# Designing an antibody against a Planktothrix RelE/ParE toxin

The target is a type II toxin-antitoxin system RelE/ParE family toxin from Planktothrix, or possibly one domain of it: MRKINYYKTASGNDPVKKFIDSLSPKQQDKIFYVFGIIEDDEVVSGKFLKPLINNLWEIKVGNNGFRFIYFLEPNNLMILTNGFAKKTGETPLPEIKLAKKRRQDYLNRKELK

The starting antibody Fv, with its heavy (H:) and light (L:) chains each numbered sequentially: VH: EVKLEESGGGLVQPGGSMKLSCAASGFDITDNEIDWVRQSPEKGLEWVAEIDTFYGITAIHYAESVKGRFTVSRDDSKSSVYLQMNSLRAEDTGIYYCSGSDGDYWGQGTLVTVSA VL: QVVLTQSPGIMSASPGEKVTITCSASSSVKNMYWFQQKPGTSPKLWIYSVSYLVSGVPARFRGSGSGTSYSLTISRMEAEDAATYYCQQQGRSTSTFGGGTKLEIK

Co-folded model of the target and the binder:
């Protein structure tokens, strides 16, 4: 079973949670509906998950809704780094750069343990 | 390319009826939200109604000011959403827009004038 | 229902001037959206989820706020920024717009 966790900064901030909390209740319902499918279903359709680059992936919520970038850890653990509203077919380069930065921060702090 | 086009506006007397159309291209109305939003000089932008389909589940909601008088419907084969307006009042006058995906896409609007 | 009050209703700004438009909610809310509209055109989503700029919106724009007080700020006014700006709060089944702020260039 897949597990969705959110990246947290060294100071304990949760940027993914902050993003989701700022959305409307209807948008939150849609996001958690998709997250539930991803965590619970044996096979997840490509309409929900898209590969990006260098062990980065994207969760898709609706055709013209929201996207979340994540990377994979062992044991089907998905670490979400950032979310954004999607207006075009391509993931914005600044979001990919942010995801890479947060992934490296996560890995650096994990290694100190 | 997403394109939303409204039509069906015009002049109508109070108490009358009118049906607006929103034709969508490049936009799947069976898996997205369409909102009707109207605009007048007095009130600015005012949300009117929605039809929202998400993974096969459709919800329709109305602003309190139009509930019971306005009806939203959809024709999937024509990729179109409709707003049936009955018992029209002067305060229903305005430019009517259809808007997609929580305000990402807007048509050009169609003018409705309710005047005695 | 949540009532949004925008202030000011109309304002003018010179090129390079900092501009702030406010949106006050009648009760505490967690989301705020901003739309830009130029005369003769349809509204455009400009800022979503309080502070996130729509792709293509210039970096001089900023959204901020919490609770009952929200704002849209332009750090340096440009002629192309002259427009009417609307705030919007989205609920589960309804939504509400503010009355609008017309921003003119001097």
């Amino acid at each position: 079973m897949r597990k969705i966790n959110y990246y947290k900064t060294a100071s304990g901030n949760d940027p993914v949670k902050k993003f989701i909390d700022s959305l409307s209740p209807k948008q939150q319902d849609k996001i958690f509906y998709v997250f539930g499918i991803i965590e619970d279903d044996e096979v997840v359709s490509g309409k929900f998950l898209k590969p990006l680059i260098n062990n980065l992936w994207e969760i898709k919520v609706g055709n013209n809704g929201f996207r979340f970038i994540y990377f994979l850890e062992p044991n089907n653990l998905m670490i979400l780094t950032n979310g954004f509203a999607k207006k075009t077919g391509e993931t914005p380069l600044p979001e990919i750069k942010l995801a890479k930065k947060r992934r490296q921060d996560y890995l650096n702090r994990k290694e100190l343990k | 390319e997403v394109k939303l086009e409204e039509s069906g506006g015009g002049l109508v007397q109070p108490g009358g009826s009118m049906k607006l159309s929103c034709a969508a291209s490049g936009f799947d109305i069976t898996d997205n939200e369409i909102d009707w939003v109207r605009q007048s000089p007095e009130k600015g932008l005012e949300w009117v109604a929605e039809i929202d389909t998400f993974y096969g589940i459709t919800a329709i909601h109305y602003a309190e000011s139009v509930k019971g008088r306005f009806t939203v419907s959809r024709d999937d084969s024509k990729s179109s959403v409709y707003l049936q307006m009955n018992s029209l009042r002067a305060e229903d006058t305005g430019i009517y827009y259809c808007s997609g995906s929580d305000g990402d896409y807007w048509g050009q609007g169609t003018l409705v004038t309710v005047s005695a | 229902q949540v009532v949004l009050t925008q202030s000011p209703g109309i304002m003018s700004a010179s090129p390079g001037e900092k501009v702030t438009i406010t949106c006050s909610a009648s009760s505490s809310v967690k989301n705020m959206y901003w739309f830009q509209q130029k005369p003769g055109t349809s509204p455009k989503l400009w800022i979503y989820s309080v502070s996130y700029l729509v792709s293509g919106v210039p970096a001089r724009f900023r959204g901020s706020g919490s609770g009952t007080s929200y704002s849209l700020t332009i750090s340096r006014m440009e002629a192309e920024d002259a427009a009417t700006y609307y705030c919007q709060q989205q609920g589960r089944s309804t939504s509400t717009f503010g009355g609008g702020t017309k921003l003119e260039i001097k």

All structures and binding effects here are computed estimates that would need confirming by experiment.

## CDR-H3 and the light-chain loops

Is the effect of editing H:tyrosine 105 to lysine positive, negative or null? This CDR-H3 tyrosine only grazes the target's Asn64 (target residues carry no prefix). The predicted effect on affinity is null, so the starting design remains the incumbent, the best design so far. The lysine finds no lasting partner, which suggests that the original contact contributes little.

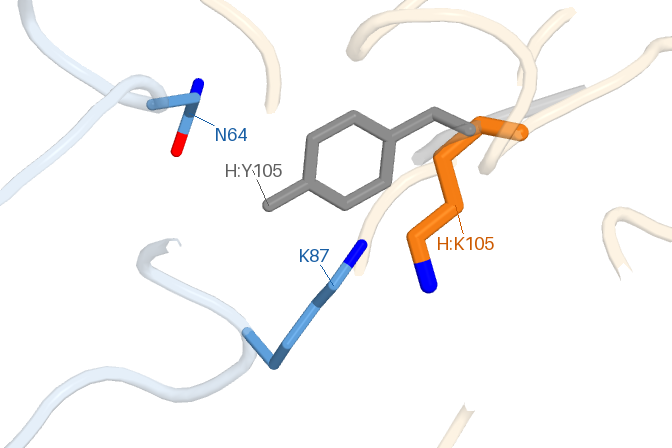
H:tyrosine 105 to lysine, with the old side chain in gray, the new one in orange, and the target's Asn64 and Lys87 in blue. Each close-up shows one of several predicted models, with close polar atoms joined by dashes; the text follows the consensus of the predictions, so the two can differ.

Does editing L:tyrosine 52 to serine improve binding? In CDR-L2, the tyrosine rests against Phe19. The variant is predicted to be neither better nor worse, and the tyrosine stays. Serine makes no steady contact, so this pairing of aromatic rings appears dispensable.

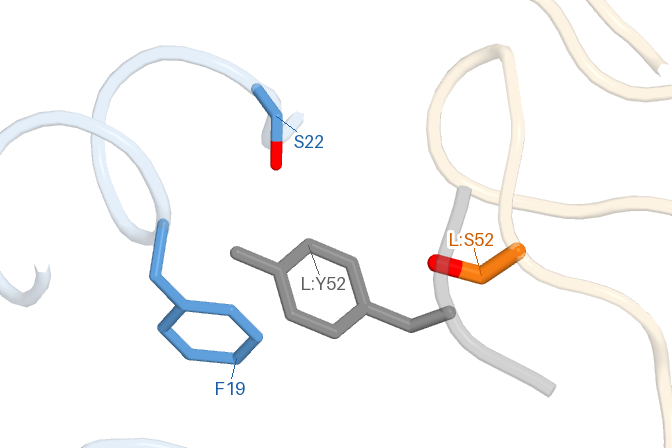
L:tyrosine 52 to serine, beside the target's Phe19 and Ser22.

How does editing L:lysine 30 to serine compare with keeping the incumbent? This CDR-L1 lysine brushes Asp21 and Ser22 at the end of a target helix. The variant is predicted to outperform the incumbent and takes its place. Serine forms a hydrogen bond to the backbone of Leu23. A short side chain probably holds a polar group there more readily than a long, flexible lysine can.

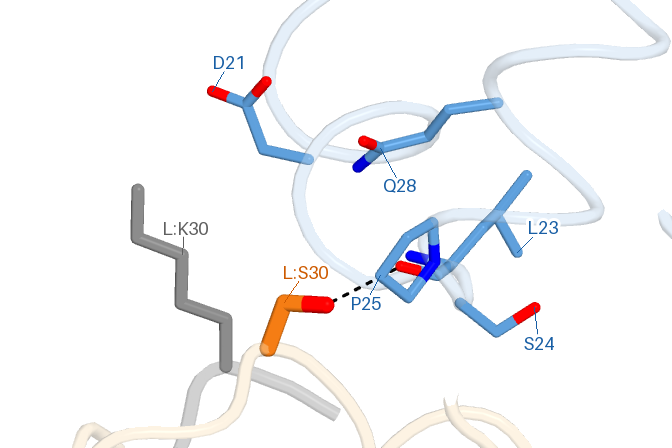
L:lysine 30 to serine, with the target's Asp21, Leu23, Ser24, Pro25 and Gln28.

## Aromatic residues on both chains

Does binding survive the edit of H:phenylalanine 54 to aspartate intact? The CDR-H2 ring nestles among Lys30, Tyr33 and Val34 on a target helix, and also meets Val61 and Gly62. No, predicted binding weakens sharply, and the edit is dropped. The variant cannot be placed reliably on the target, so its contacts are unknown. A small, charged side chain is plausibly a poor fit for such a largely nonpolar patch.

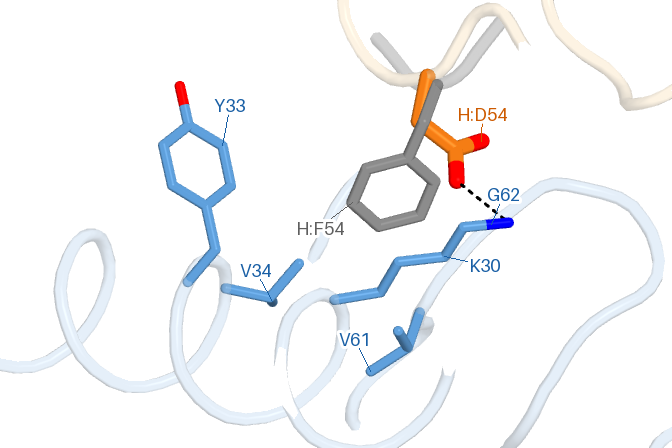
H:phenylalanine 54 to aspartate, with the target's Lys30, Tyr33, Val34, Val61 and Gly62.

Would editing L:tyrosine 48 to leucine give a stronger or weaker binder? This framework tyrosine lies against Ala85 and Lys87. Weaker, by prediction, so the incumbent stands. Leucine only skims those two residues, and a new contact between L:Asn31 and Leu23 does not make up the difference. It probably lacks the reach and broad face of the ring.

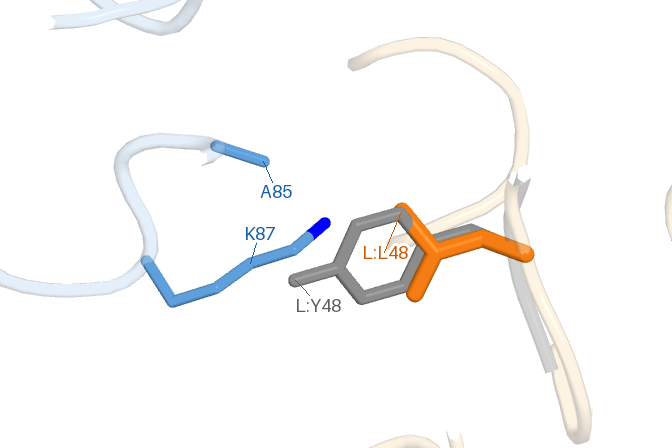
L:tyrosine 48 to leucine, near the target's Ala85 and Lys87.

Should editing L:tyrosine 33 to isoleucine be a priority when choosing binders to make? This CDR-L1 tyrosine hydrogen-bonds to Gln27 in the starting design, but has no steady target contact in the incumbent. Yes, predicted binding rises, and this variant becomes the incumbent.

Isoleucine has no steady target contact either. Elsewhere, however, H:Ser101 gains a hydrogen bond to the backbone of Asn64, and L:Asn31 settles against Leu23. The benefit seems indirect, perhaps because the smaller side chain lets the surrounding loops sit differently.

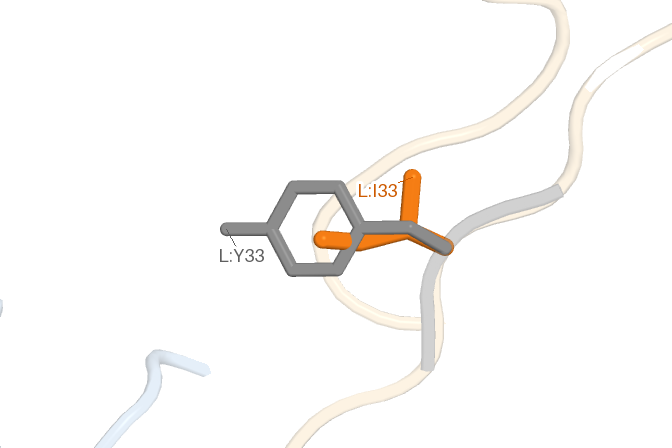
L:tyrosine 33 to isoleucine, with no target residue close enough to be drawn.

## CDR-H2 and the target helix

Is the effect of editing H:phenylalanine 54 to leucine positive, negative or null? The ring still spans Lys30, Tyr33, Val34, Val61 and Gly62. The computed effect is negative, and phenylalanine stays. Leucine keeps only the Lys30 contact, while neighboring H:Tyr55 loses its packing against Gly62. Being hydrophobic is apparently not enough here, and the size and flat shape of the ring seem to matter too.

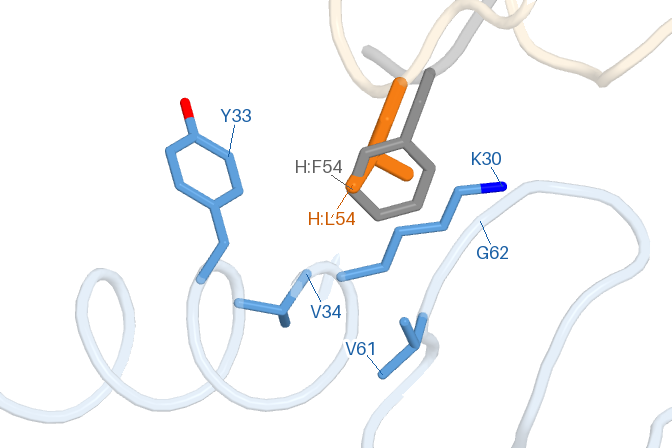
H:phenylalanine 54 to leucine, with the target's Lys30, Tyr33, Val34, Val61 and Gly62.

Is editing H:aspartate 52 to isoleucine an improvement? The aspartate forms salt bridges with Lys26 and Lys30. No, the prediction is a large regression, and the edit is discarded.

Isoleucine leans on Lys26 but cannot pair with its charge. H:Glu33 picks up a salt bridge to Lys30 and H:Tyr55 meets Tyr33, while H:Asp31 and H:Asn32 lose their hold on Asn63 and Asn64. The likely cause is the removal of a well-placed negative charge, with effects that spread into CDR-H1.

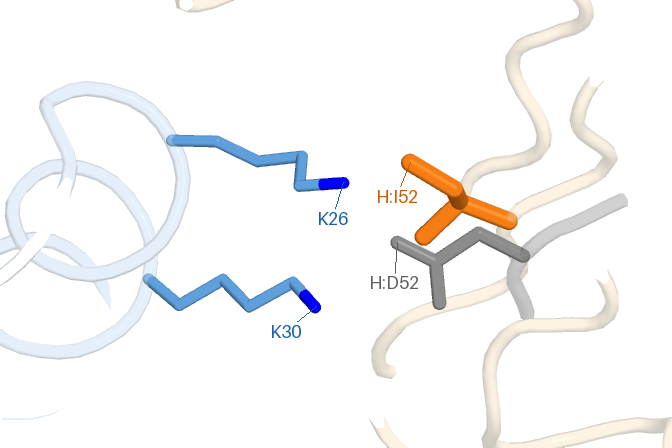
H:aspartate 52 to isoleucine, beside the target's Lys26 and Lys30.

## The light-chain side of the interface

How does editing L:serine 30 to isoleucine measure up against the incumbent? The serine hydrogen-bonds to the backbone of Leu23. The variant is expected to underperform by a wide margin, so serine stays. Isoleucine rests on Pro25 instead, and H:Asp104 loses its packing against Lys87. A branched, nonpolar side chain cannot supply the hydrogen bond and may also shift how the antibody sits.

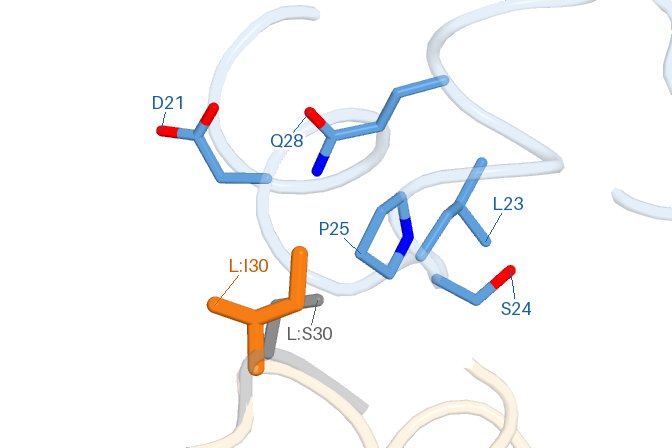
L:serine 30 to isoleucine, with the target's Asp21, Leu23, Ser24, Pro25 and Gln28.

Does binding come through intact after editing L:serine 30 to aspartate? Again, the serine's partner is the Leu23 backbone. No, modelled binding weakens, and the incumbent is kept. Aspartate makes only glancing contact with Asp21, Ser22 and Leu23. Although small and polar, its side chain normally cannot donate a hydrogen bond, and nearby Asp21 may repel it.

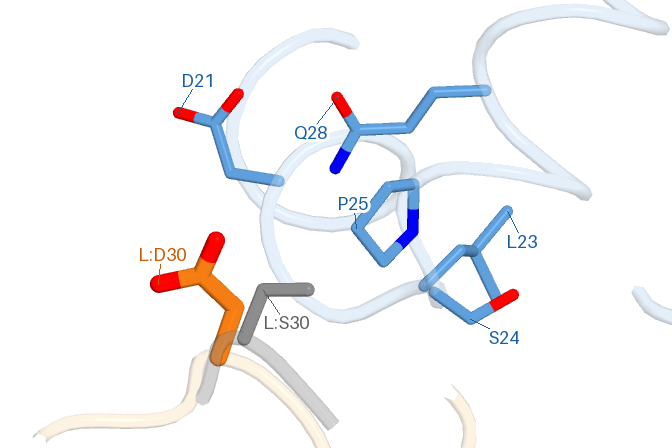
L:serine 30 to aspartate, with the target's Asp21, Leu23, Ser24, Pro25 and Gln28.

Would editing L:glycine 91 to phenylalanine make the binder stronger or weaker? This CDR-L3 glycine lightly touches Ser24, Pro25 and Lys26. The prediction is weaker, and glycine remains. For all its added surface, phenylalanine only grazes Lys26, and H:Asn32 stops packing against Asn64. There seems to be no pocket here for a large ring to fill.

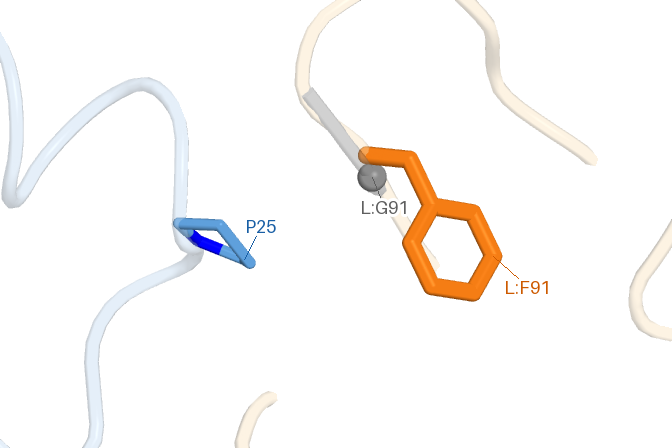
L:glycine 91 to phenylalanine, near the target's Pro25.

Does editing L:tyrosine 48 to isoleucine deserve priority? The tyrosine still sits against Ala85 and Lys87. No, computed binding falls, and the variant is set aside. Like leucine, isoleucine scarcely reaches either residue, and the packing of H:Asn32 on Asn64 is also lost. Together, the two variants suggest that a shorter aliphatic side chain cannot stand in for this tyrosine.

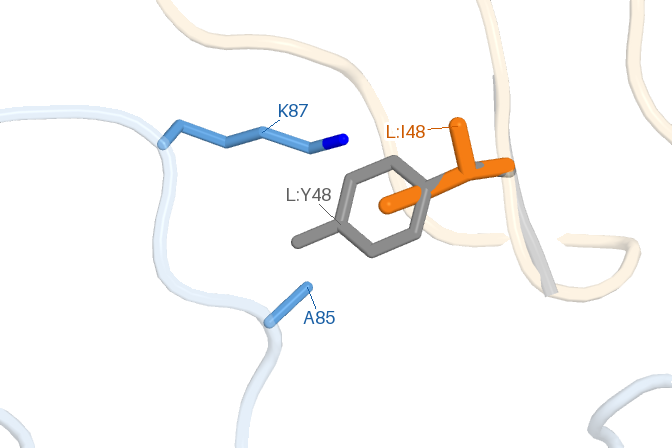
L:tyrosine 48 to isoleucine, near the target's Ala85 and Lys87.

## Acidic residues in CDR-H3 and CDR-H1

Does editing H:aspartate 104 to serine have a positive, negative or null effect? This CDR-H3 aspartate lies against Lys87 and forms a salt bridge with it. The predicted effect is null, so the incumbent keeps its aspartate. Serine hydrogen-bonds to the same lysine, and a neutral polar partner appears to serve about as well as a charged one.

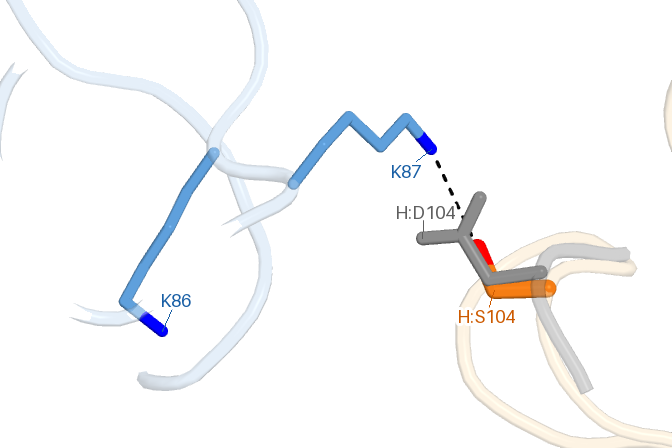
H:aspartate 104 to serine, beside the target's Lys86 and Lys87.

Does editing H:aspartate 31 to leucine improve binding? In CDR-H1, the aspartate rests against Asn63. No, the variant is a predicted regression and is not kept. Leucine still meets Asn63, but the packing of H:Asn32 on Asn64 and of H:Asp104 on Lys87 disappears, as does the H:Ser101 hydrogen bond to Asn64. A nonpolar residue may unsettle the fit along this polar target loop.

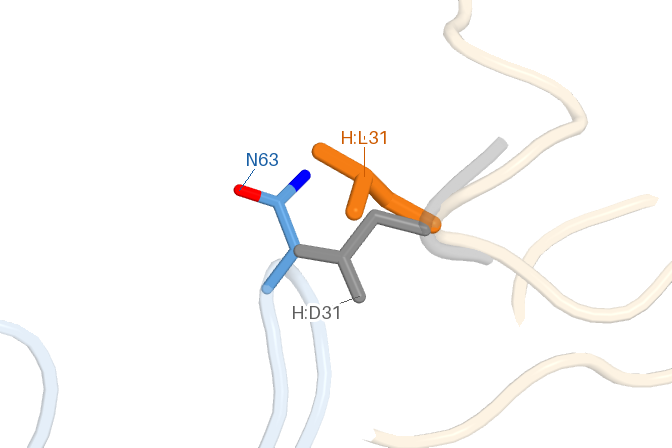
H:aspartate 31 to leucine, beside the target's Asn63.

## The CDR-H2 rings and CDR-L1

How does editing H:tyrosine 55 to glycine fare against the incumbent? The tyrosine contacts Val34, Lys47, Phe48 and Gly62, and hydrogen-bonds to the backbone of Lys60 and Gly62. The variant is predicted to fall far short and is dropped. Glycine manages only a faint touch on Tyr33, while H:Asp31 and H:Asn32 lose their contacts with Asn63 and Asn64. The edit probably removes an anchor and may loosen the loop as well.

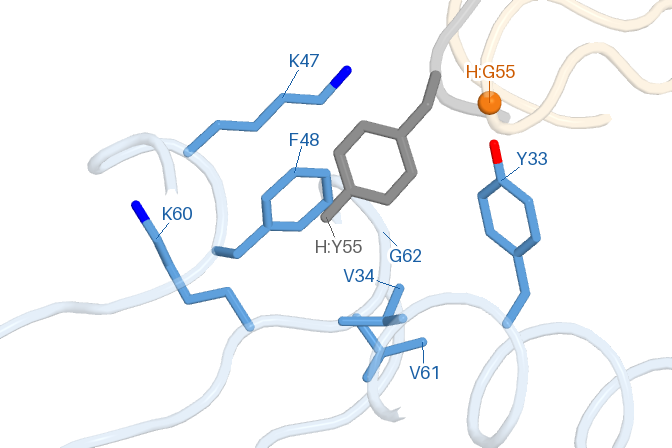
H:tyrosine 55 to glycine, with target residues including Tyr33, Val34, Lys47, Phe48, Lys60 and Gly62.

Does binding survive editing H:phenylalanine 54 to tyrosine intact? The phenylalanine occupies the patch formed by Lys30, Tyr33, Val34, Val61 and Gly62. No, binding is predicted to weaken, and phenylalanine is retained.

The contacts do not explain this result. Tyrosine keeps the same partners and adds a hydrogen bond to the Lys30 backbone, and H:Tyr55 gains contact with Tyr33. One possibility is that burying the hydroxyl costs more than its bond repays.

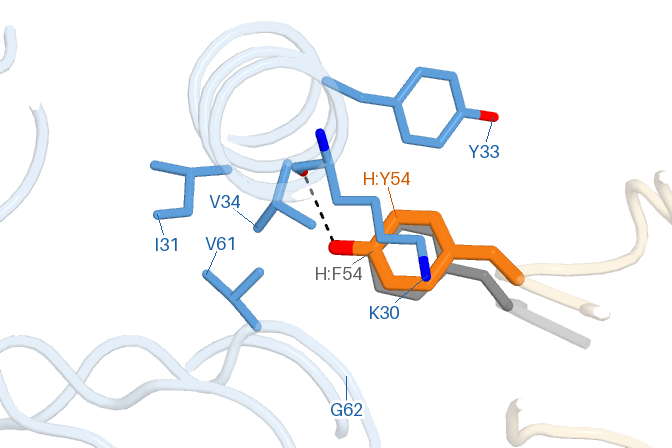
H:phenylalanine 54 to tyrosine, with the target's Lys30, Ile31, Tyr33, Val34, Val61 and Gly62.

Would you call the result of editing H:tyrosine 55 to histidine stronger or weaker? The tyrosine combines packing on Val34, Lys47, Phe48 and Gly62 with hydrogen bonds to the Lys60 and Gly62 backbone. Weaker, as modelled, so the incumbent holds. Histidine lies against Tyr33 and Phe48 but makes neither bond. Its smaller ring probably preserves some packing without matching the reach of tyrosine's hydroxyl.

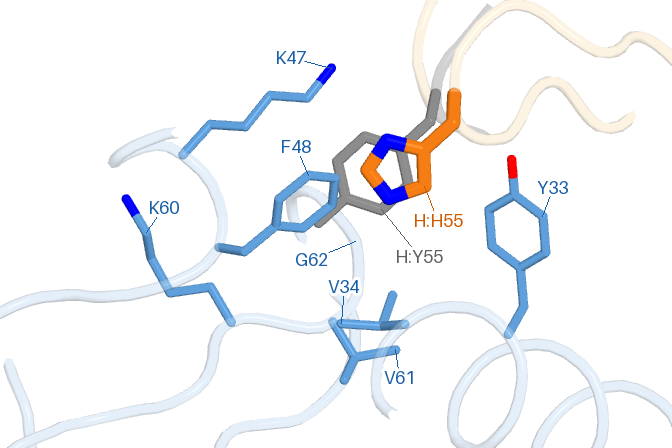
H:tyrosine 55 to histidine, with target residues including Tyr33, Val34, Lys47, Phe48, Lys60 and Gly62.

Should you prioritize editing L:serine 30 to tyrosine? The incumbent's serine holds its hydrogen bond to the Leu23 backbone. No, predicted binding falls steeply, and serine stays. Tyrosine merely brushes Asp21, Ser22 and Leu23, and CDR-H1 loses packing against Asn63 and Asn64. Both side chains carry a hydroxyl, but the bulky ring likely holds it too far out to make the same bond.

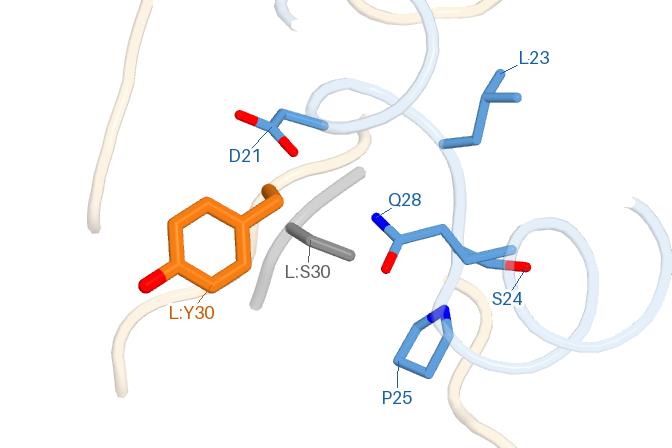
L:serine 30 to tyrosine, with the target's Asp21, Leu23, Ser24, Pro25 and Gln28.

## The interface as a whole

The best design carries two edits, L:lysine 30 to serine and L:tyrosine 33 to isoleucine. It is predicted to bind far better than the starting design, with moderate confidence in the modelled interface.

Its sequence is: VH: EVKLEESGGGLVQPGGSMKLSCAASGFDITDNEIDWVRQSPEKGLEWVAEIDTFYGITAIHYAESVKGRFTVSRDDSKSSVYLQMNSLRAEDTGIYYCSGSDGDYWGQGTLVTVSA VL: QVVLTQSPGIMSASPGEKVTITCSASSSVSNMIWFQQKPGTSPKLWIYSVSYLVSGVPARFRGSGSGTSYSLTISRMEAEDAATYYCQQQGRSTSTFGGGTKLEIK

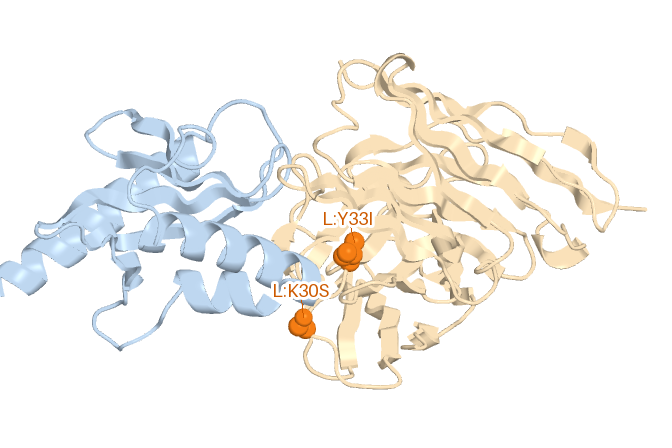
The whole final complex, with the target in pale blue, the binder in pale orange and the side chains that differ from the start as orange spheres.

Against this target, the predictions favor a binder anchored by CDR-H2. They call for phenylalanine at H:54 on the patch around Tyr33 and Val34, tyrosine at H:55 to combine packing with backbone hydrogen bonds, and aspartate at H:52 to pair with Lys26 and Lys30. H:Glu33 and H:Glu50 also form salt bridges with Lys26, though no variant tests them.

On the light chain, the predictions favor a small serine at L:30 for the Leu23 backbone and tyrosine at L:48 against Ala85 and Lys87. They prefer isoleucine to tyrosine at L:33, apparently for an indirect benefit. H:104, H:105 and L:52 each tolerate the one replacement tried.

The predictions argue against shrinking the rings at H:54, H:55 or L:48, adding a hydroxyl at H:54, and making H:52 or H:31 nonpolar. They also disfavor bulk or charge at L:30 and a large ring at L:91.